The starting design is a nanobody (VHH) of 124 residues, modelled against an Orenia protein annotated as a Na+-translocating membrane potential-generating system MpsC domain-containing protein.

Target sequence: MKHEKMKIIKILDEILSLSFNNKADEIDIKIKVNQEQTIIKFKDNSLNLNKDRVEEIEEMLNIEKQPEVEEYYWELIGQNDYCDELSVVGLMIDKAIITYNPQEGLEVTLYRNNQE

Starting design: QVQLVESGGSLVQPGGSLRLSCAASGRTLGVHNMGWFRQAPGKEREFVAAIRWRSGSTNYADSAKGRFTLSRDNTKNTVYLQMNSLKPDDTAVYYCAASRWKRLQSSEKDYEYWGQGTQVTVSS

Predicted structure:
């Protein structure tokens, strides 16, 4: 439970950075928090992503969740504000759904279960 | 964006064995678990077994323990359900399913992709 709010903020920070780096100029974020989990639904209008870039995003968000590694990276982030690694988000989430349509843009839905 | 194709269903005698296969294709990178469910006539679909794609860790329903073995071949994106000591109660349509959750799941609501099913009939 410690740092939970800051971890959610870090997830948002990294996802927003992704959109800005993809030159999106319209971004919608919806966050739902309940007793079981936090759900972040993110949509942007990135229209020029190639197939390799979309696969890279999906790969980074779908690395295995490792709670010990998550806490280690959290300690490192506290020492360095420049961490742009989308894989750090992957370590903190339990499920990721990525959809890309070159006419609609990028959609990412992230699920993070509550710590017990 | 993930297609699942089951095969291997057939008619077998009680006490017999059968091996089901499920081949996955498409964008499989974000799939973490593969599982088998079954639905007998007039019954709800029920969990049979699931396997973590990367580690090979498995979970079995009580009805399958000791008789069924789930395995995977990562080079072919395929999972196999070896069913031994089959009983008439095992008669069902068997469905392959895939999940994007990073932990094993036993509830059908947590599986996003489904095959069309393969019929297994155990009859004398």
């Amino acid at each position: 439970m410690k740092h939970e709010k800051m971890k959610i903020i870090k997830i948002l920070d990294e996802i927003l950075s992704l959109s800005f780096n993809n030159k999106a100029d319209e971004i919608d974020i919806k966050i739902k928090v309940n007793q079981e989990q936090t759900i972040i639904k993110f949509k942007d209008n990135s229209l020029n992503l190639n197939k390799d870039r979309v696969e890279e995003i999906e790969e980074m968000l779908n690395i295995e969740k490792q709670p010990e590694v998550e806490e280690y990276y959290w300690e490192l982030i506290g020492q360095n504000d420049y961490c742009d690694e989308l894989s750090v988000v992957g370590l903190m989430i339990d499920k990721a759904i990525i959809t890309y349509n070159p006419q609609e843009g990028l959609e990412v839905t992230l699920y993070r279960n509550n710590q017990e | 964006q993930v297609q699942l194709v089951e095969s291997g269903g057939s008619l077998v005698q009680p006490g017999g064995s059968l091996r089901l296969s499920c081949a996955a294709s498409g964008r499989t990178l974000g799939v973490h678990n593969m599982g088998w469910f079954r639905q007998a006539p007039g019954k709800e679909r029920e969990f049979v077994a699931a396997i973590r794609w990367r580690s090979g860790s498995t979970n079995y329903a009580d009805s399958a323990k000791g008789r069924f073995t789930l395995s995977r071949d990562n080079t072919k994106n395929t999972v196999y359900l070896q069913m031994n000591s089959l009983k008439p109660d095992d008669t069902a349509v068997y469905y392959c399913a895939a999940s994007r959750w990073k932990r094993l799941q036993s509830s059908e609501k947590d599986y996003e992709y489904w095959g069309q099913g393969t019929q297994v009939t155990v009859s004398s």

Residues are numbered sequentially along each chain, not by an antibody scheme. Every structure and outcome here is a computer prediction, not a laboratory measurement.

The binder's three CDR loops meet a target helix, the loop after it and neighbouring strands. In CDR1, R27 forms a salt bridge with target E58, L29 rests against target E58 and E59, and H32 hydrogen-bonds to target N62. In CDR2, R52 pairs with target E64, and R54 bonds to the backbone of target N62.

In CDR3, R100 and E112 form salt bridges with target E58 and K95 respectively, while W101 lies against target D94, K95 and Y111. K102 hydrogen-bonds to the backbone of target L61, I63, G90 and I93, and its own backbone pairs with that of target D94.

## Trial 1: L29H/R52Y

Q: Does predicted binding survive L29H/R52Y intact?

A: Yes, it stays about level. In CDR1, H29 keeps the contact with target E59 but not E58. In CDR2, Y52 replaces the salt bridge to target E64 with a hydrogen bond and close contact. Nearby, binder H32 shifts from the side chain of target N62 to its backbone and to E64, and binder R27 gains a bond to the backbone of target I98. Gains and losses may cancel, and the starting design remains the running best.

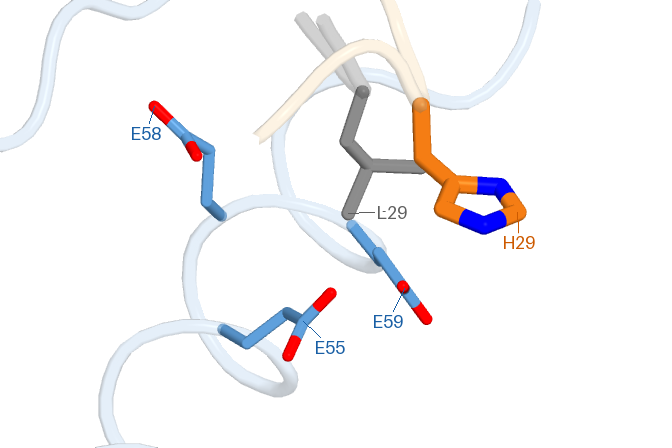
L29H beside target E55, E58 and E59, with the old side chain gray, the new one orange and target residues blue, as in all close-ups. Here and below, any dashes link polar atoms that lie close in one sampled model; the text goes by what most predictions agree on, which may be fewer bonds.

## Trial 2: L29F/R52N/E112N

Q: What's the likely effect of L29F/R52N/E112N?

A: Likely a large loss in binding. The variant cannot be placed reliably on the target, so no new contacts can be read. It enlarges the residue against the target helix and removes the charges that paired with target E64 and K95. Any of these could matter, and none is kept.

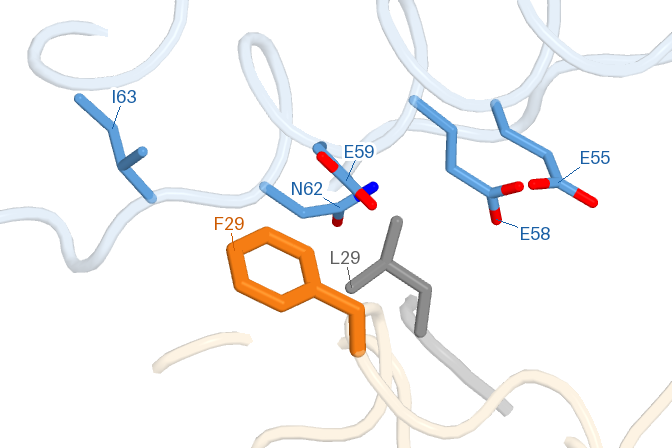
L29F near target E55, E58, E59 and N62.

## Trial 3: K102N

Q: What does K102N do to the modelled strength of the complex?

A: It weakens it greatly, leaving no dependable binding pose. Lysine at this CDR3 position reaches the backbone of target L61, I63, G90 and I93, where carbonyl oxygens would suit its positive amino group. Asparagine is neutral and much shorter, so it probably cannot do the same job. K102 stays.

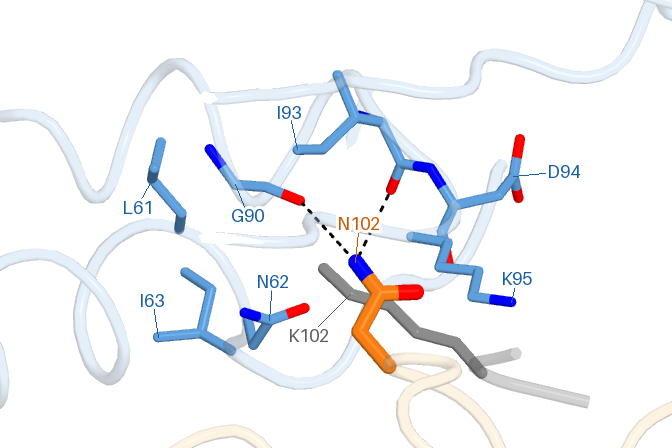
K102N among target L61, I63, G90, I93 and D94.

## Trial 4: R52N/R54S

Q: Judge the R52N/R54S variant: does predicted binding to the target drop?

A: No, it climbs. N52 gives up the salt bridge to target E64 and finds no lasting partner. S54 loses the bond to the backbone of target N62 and only grazes E64. These lost CDR2 contacts do not explain the gain, though they suggest that the arginines' bonds are dispensable. Both substitutions enter the running best.

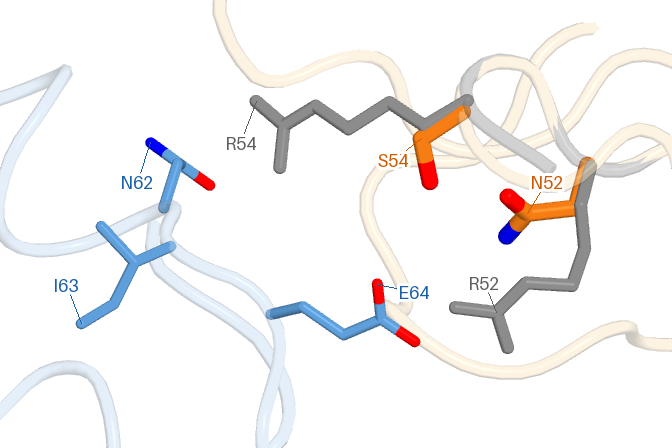
R52N and R54S near target N62, I63 and E64.

## Trial 5: L29F/G30N/R100T

Q: Would you expect L29F/G30N/R100T to destabilise the binder–target complex?

A: Yes, the complex is likely destabilised. F29 lies against target E55 and E59 instead of E58 and E59, and N30, like the glycine before it, makes only glancing contact. In CDR3, T100 loses the salt bridge to target E58 and hydrogen-bonds to target K95, which arginine leaned against. Weaker engagement of target E58 is a possible cause, but no substitution is isolated. All are dropped.

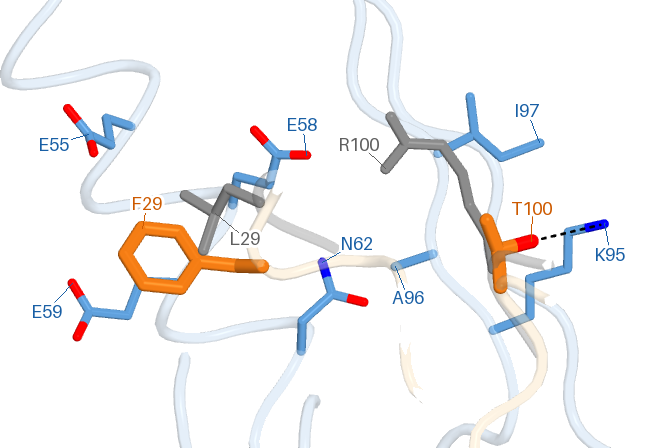
L29F and R100T with target E55, E58, E59 and K95.

## Trial 6: K102H

Q: Does binding come through K102H intact in the prediction?

A: No, it weakens sharply, and no trustworthy pose emerges. Histidine can donate hydrogen bonds, but it is shorter and stiffer than lysine and usually uncharged. Together with the asparagine result, this suggests that the target backbone here needs reach and positive charge, beyond mere polarity. The running best is unchanged.

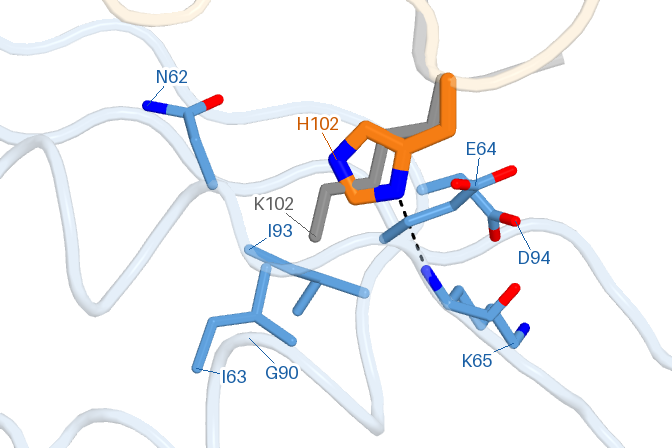
K102H near target N62, I63, G90, I93 and D94.

## Trial 7: L104I/Q105P/E112N

Q: What's the likely effect of L104I/Q105P/E112N?

A: Likely a severe loss in binding, with the binder's placement left uncertain. Neither L104 nor Q105 has a lasting target contact to lose, but proline restricts the backbone and could reshape CDR3. E112N removes the charge that pairs with target K95. It also appears in trial 2, which makes it a suspect without proving it responsible. Nothing is carried forward.

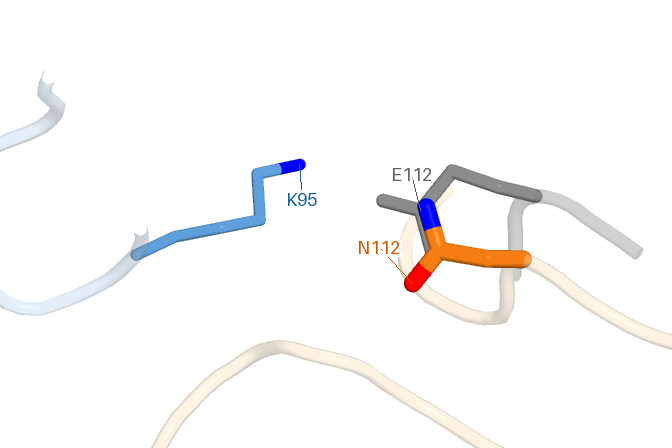
E112N beside target K95.

## Trial 8: R100L

Q: What does R100L do to the predicted strength of the complex?

A: It strengthens it. L100 gives up the salt bridge to target E58 but still rests against target K95. Leucine may suit the hydrocarbon stretch of that lysine without bringing a like charge close to it, and binder R27 already offers target E58 a partner. R100L joins R52N/R54S in the running best.

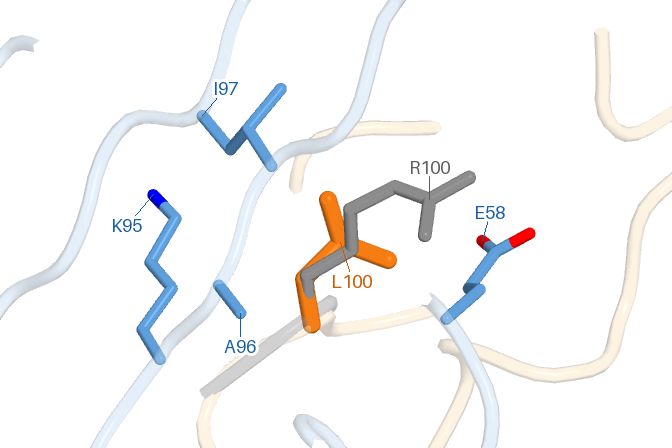
R100L with target E58, K95, A96 and I97.

## Trial 9: G30S/K109D

Q: Judge the G30S/K109D variant: does modelled binding drop?

A: No, it holds about steady. G30 only brushes target E58 and N62, whereas S30 hydrogen-bonds to both. Position 109 in CDR3 has no lasting target contact with either charge. The new bonds bring no clear benefit in this pairing, which is not adopted.

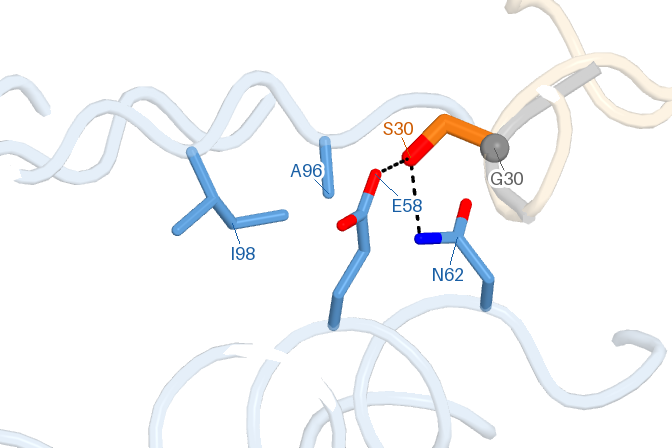
G30S near target E58, N62, A96 and I98.

## Trial 10: G30S

Q: Would you expect G30S alone to destabilise the complex?

A: No, its stability likely stays about the same. Serine again bonds to target E58 and N62, and its backbone now bonds to E58 too. Exposed polar groups must give up water to pair with each other, which may explain the lack of net gain. It also appears that K109D was not masking a benefit. The running best keeps G30.

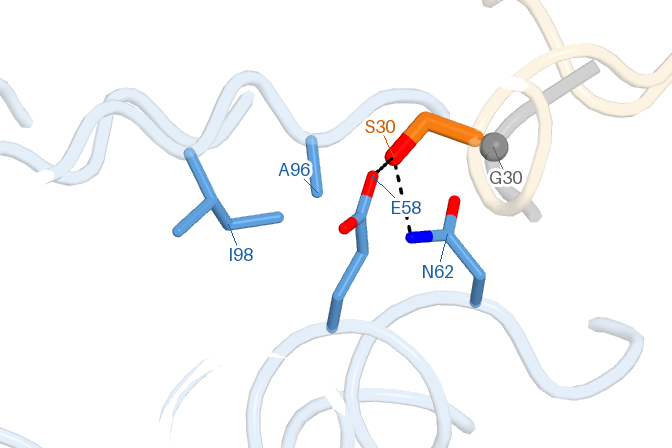
G30S on its own, with target E58 and N62.

## Trial 11: H32Y/N52Y/L100Y

Q: Does computed binding survive H32Y/N52Y/L100Y intact?

A: No, it weakens greatly. Y32 trades histidine's hold on the side chain of target N62 for bonds to the backbone of N62 and E64. Y52 bonds to target E64, which asparagine only grazed, and Y100 extends from target K95 to I97. Meanwhile binder K102 loses its close fit against target I93. The bulky rings may be nudging the loops out of place despite the added contacts, and the variant is set aside.

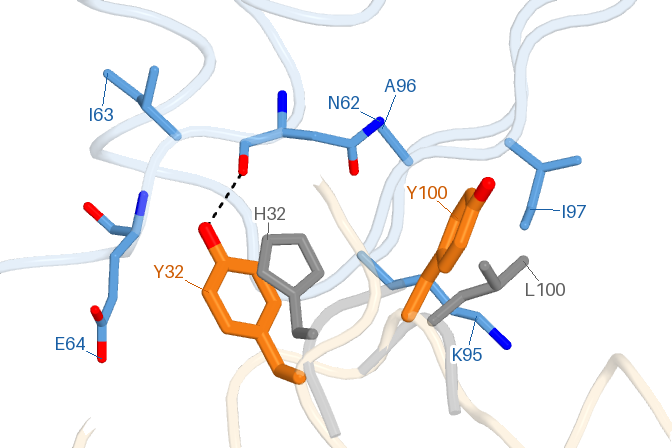
H32Y and L100Y near target N62, E64, K95 and I97.

## Trial 12: H32N/W53L/E112D

Q: What's the likely effect of H32N/W53L/E112D?

A: Likely a loss in binding. N32 scarcely reaches target N62, losing both the hydrogen bond and the snug fit of histidine. D112 preserves the salt bridge to target K95, and CDR2 position 53 has no lasting target contact before or after. The contacts point to H32N, though it is not tested alone. The running best stands.

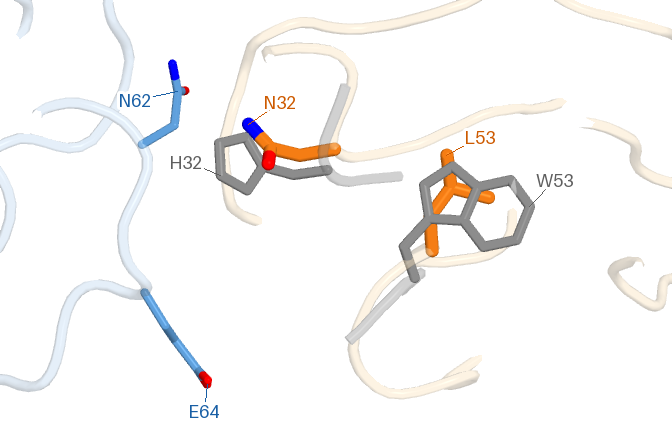
H32N and W53L near target N62 and E64.

## Trial 13: W101L/K102L/R103D

Q: What does W101L/K102L/R103D do to the expected strength of the complex?

A: It weakens it drastically, and no credible pose remains. The variant removes the broad ring lying against target D94, K95 and Y111, and leucine at 102 has no side-chain group to bond with the target backbone. R103D also reverses a charge at the fringe of target D94. Given the earlier single substitutions, losing K102 could be enough to explain this. None is kept.

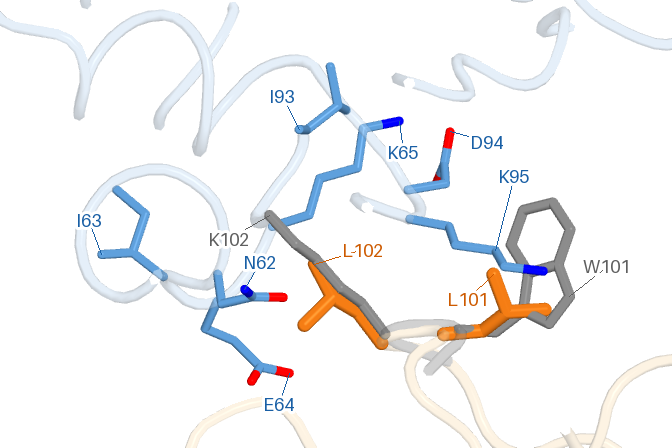
W101L and K102L laid onto the earlier design's pose, near target N62, I93, D94 and K95.

## Trial 14: S54R

Q: Judge the S54R variant: does predicted binding fall?

A: No, it holds roughly steady. In the running best, S54 hydrogen-bonds to target E64, and restoring arginine exchanges this for the original bond to the backbone of target N62. Either seems to serve, hinting that the gain in trial 4 owes more to R52N. S54 stays in the running best.

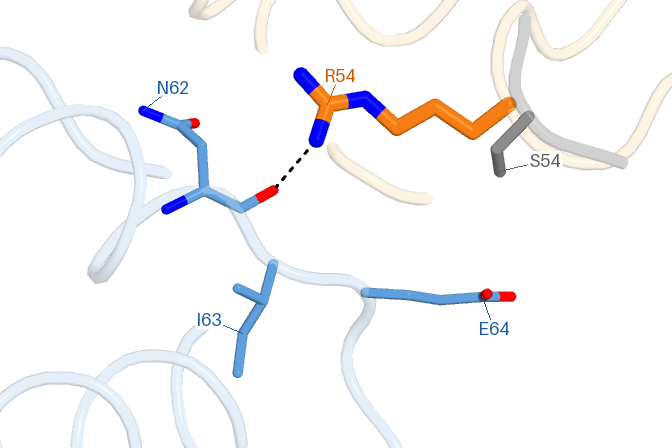
S54R beside target N62, I63 and E64.

## Trial 15: G30S/S54N

Q: Would you expect G30S/S54N to destabilise the complex?

A: No, stability is likely much the same. S30 makes its familiar bonds to target E58 and N62, and N54 takes over serine's bond to target E64. Position 54 seems to accept polar side chains of quite different lengths. The running best does not change.

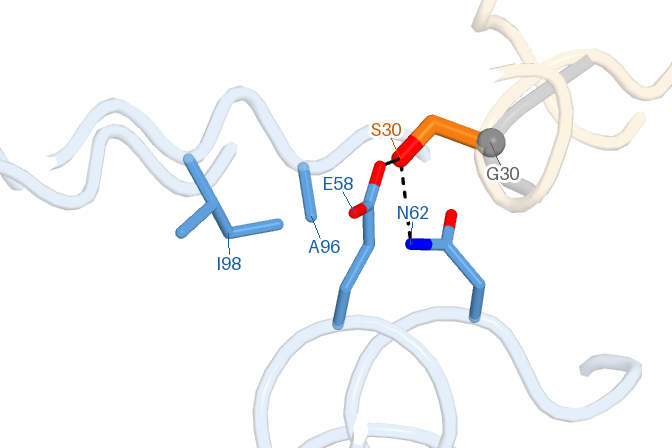
G30S with target E58, N62, A96 and I98.

## Trial 16: G30S/W53L/S54R

Q: Does modelled binding survive G30S/W53L/S54R intact?

A: Yes, and it improves. S30 bonds to target E58 and N62, R54 switches from target E64 to the backbone of N62, and L53, like the tryptophan, makes no lasting target contact. G30S and S54R each change little alone, so the gain may come from W53L or from the combination. The contacts do not settle which. All three enter the running best.

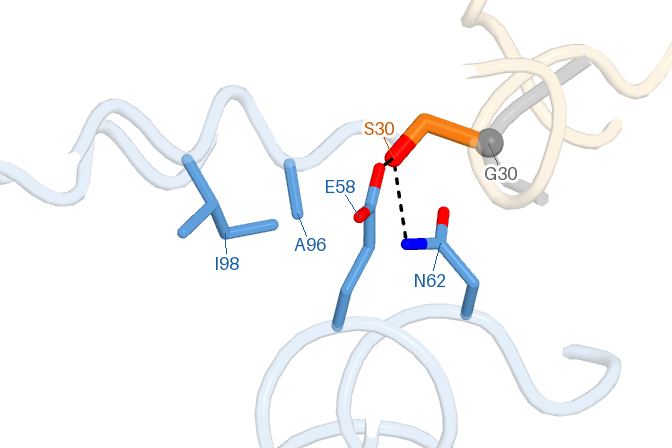
G30S facing target E58 and N62.

## Trial 17: H32L

Q: What's the likely effect of H32L?

A: Likely a large loss in binding. Leucine still sits against target N62 but cannot hydrogen-bond to it, and binder L29 loses contact with target E58. With the tyrosine and asparagine variants, this suggests that position 32 needs both a polar group and the right shape to present it. H32 stays.

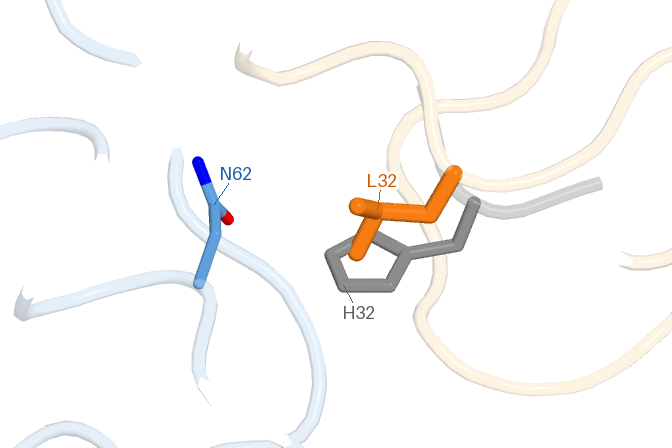
H32L against target N62.

## Trial 18: R27Y/S30N

Q: What does R27Y/S30N do to the computed strength of the complex?

A: It weakens it. Y27 lies against target E55 and E58 and hydrogen-bonds to E58, but the salt bridge is gone. N30 bonds to and touches target E58 while losing serine's link to target N62. Either the lost charge on this acidic helix or the larger residue at 30 could be responsible. Neither is kept.

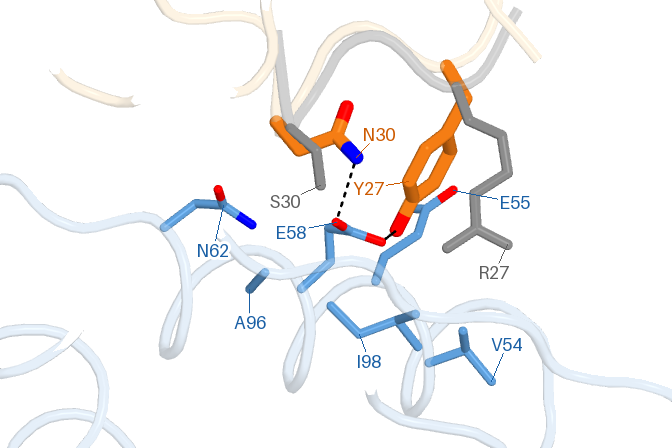
R27Y and S30N near target E55, E58 and N62.

## Trial 19: L100F/K102Y

Q: Judge the L100F/K102Y variant: does predicted binding drop?

A: Yes, steeply, and the binder has no reliable placement. Phenylalanine adds bulk beside target K95, while tyrosine puts a neutral ring where lysine bonded to the target backbone. Every replacement of K102 has fared similarly, so the effect of L100F cannot be separated out. The running best stands.

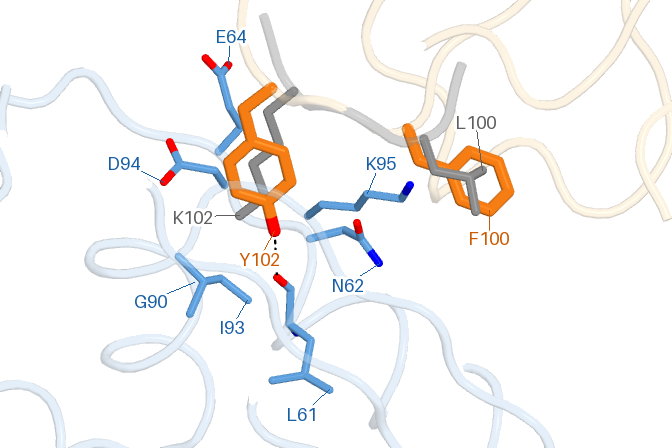
L100F and K102Y near target L61, G90, I93, D94 and K95.

## The overall best design

The best design comes from trial 16 and carries G30S/R52N/W53L/R100L, with position 54 back at its original arginine. It is predicted to bind far better than the start, with a confidently modelled interface.

Final design: QVQLVESGGSLVQPGGSLRLSCAASGRTLSVHNMGWFRQAPGKEREFVAAINLRSGSTNYADSAKGRFTLSRDNTKNTVYLQMNSLKPDDTAVYYCAASLWKRLQSSEKDYEYWGQGTQVTVSS

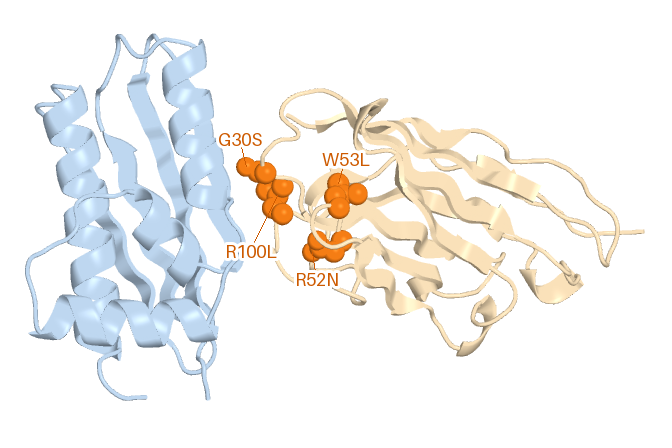
The whole final complex, with the target pale blue, the binder pale orange and side chains that differ from the start as orange spheres.

## What this target wants

The predictions most clearly favor lysine at binder position 102, reaching the backbone of target L61, I63, G90 and I93, and histidine at 32, bonding to target N62. Around target K95, they favor leucine over arginine at 100. Tryptophan at 101 and an acid at 112 also look worth keeping, though both were changed only alongside other residues.

Along the acidic target helix, the favored design has a positive R27 for target E58, a nonpolar L29 against target E55 and E58, and a small polar S30, which changes little alone. In CDR2 it has N52 and L53, neither tested alone, while position 54 tolerates serine, asparagine or arginine.

The predictions argue against replacing K102 or H32, neutralising E112, or adding several aromatic rings at once. They also caution against judging a design by its bonds alone, since added hydrogen bonds can change little and a variant that gives up a salt bridge can come out ahead.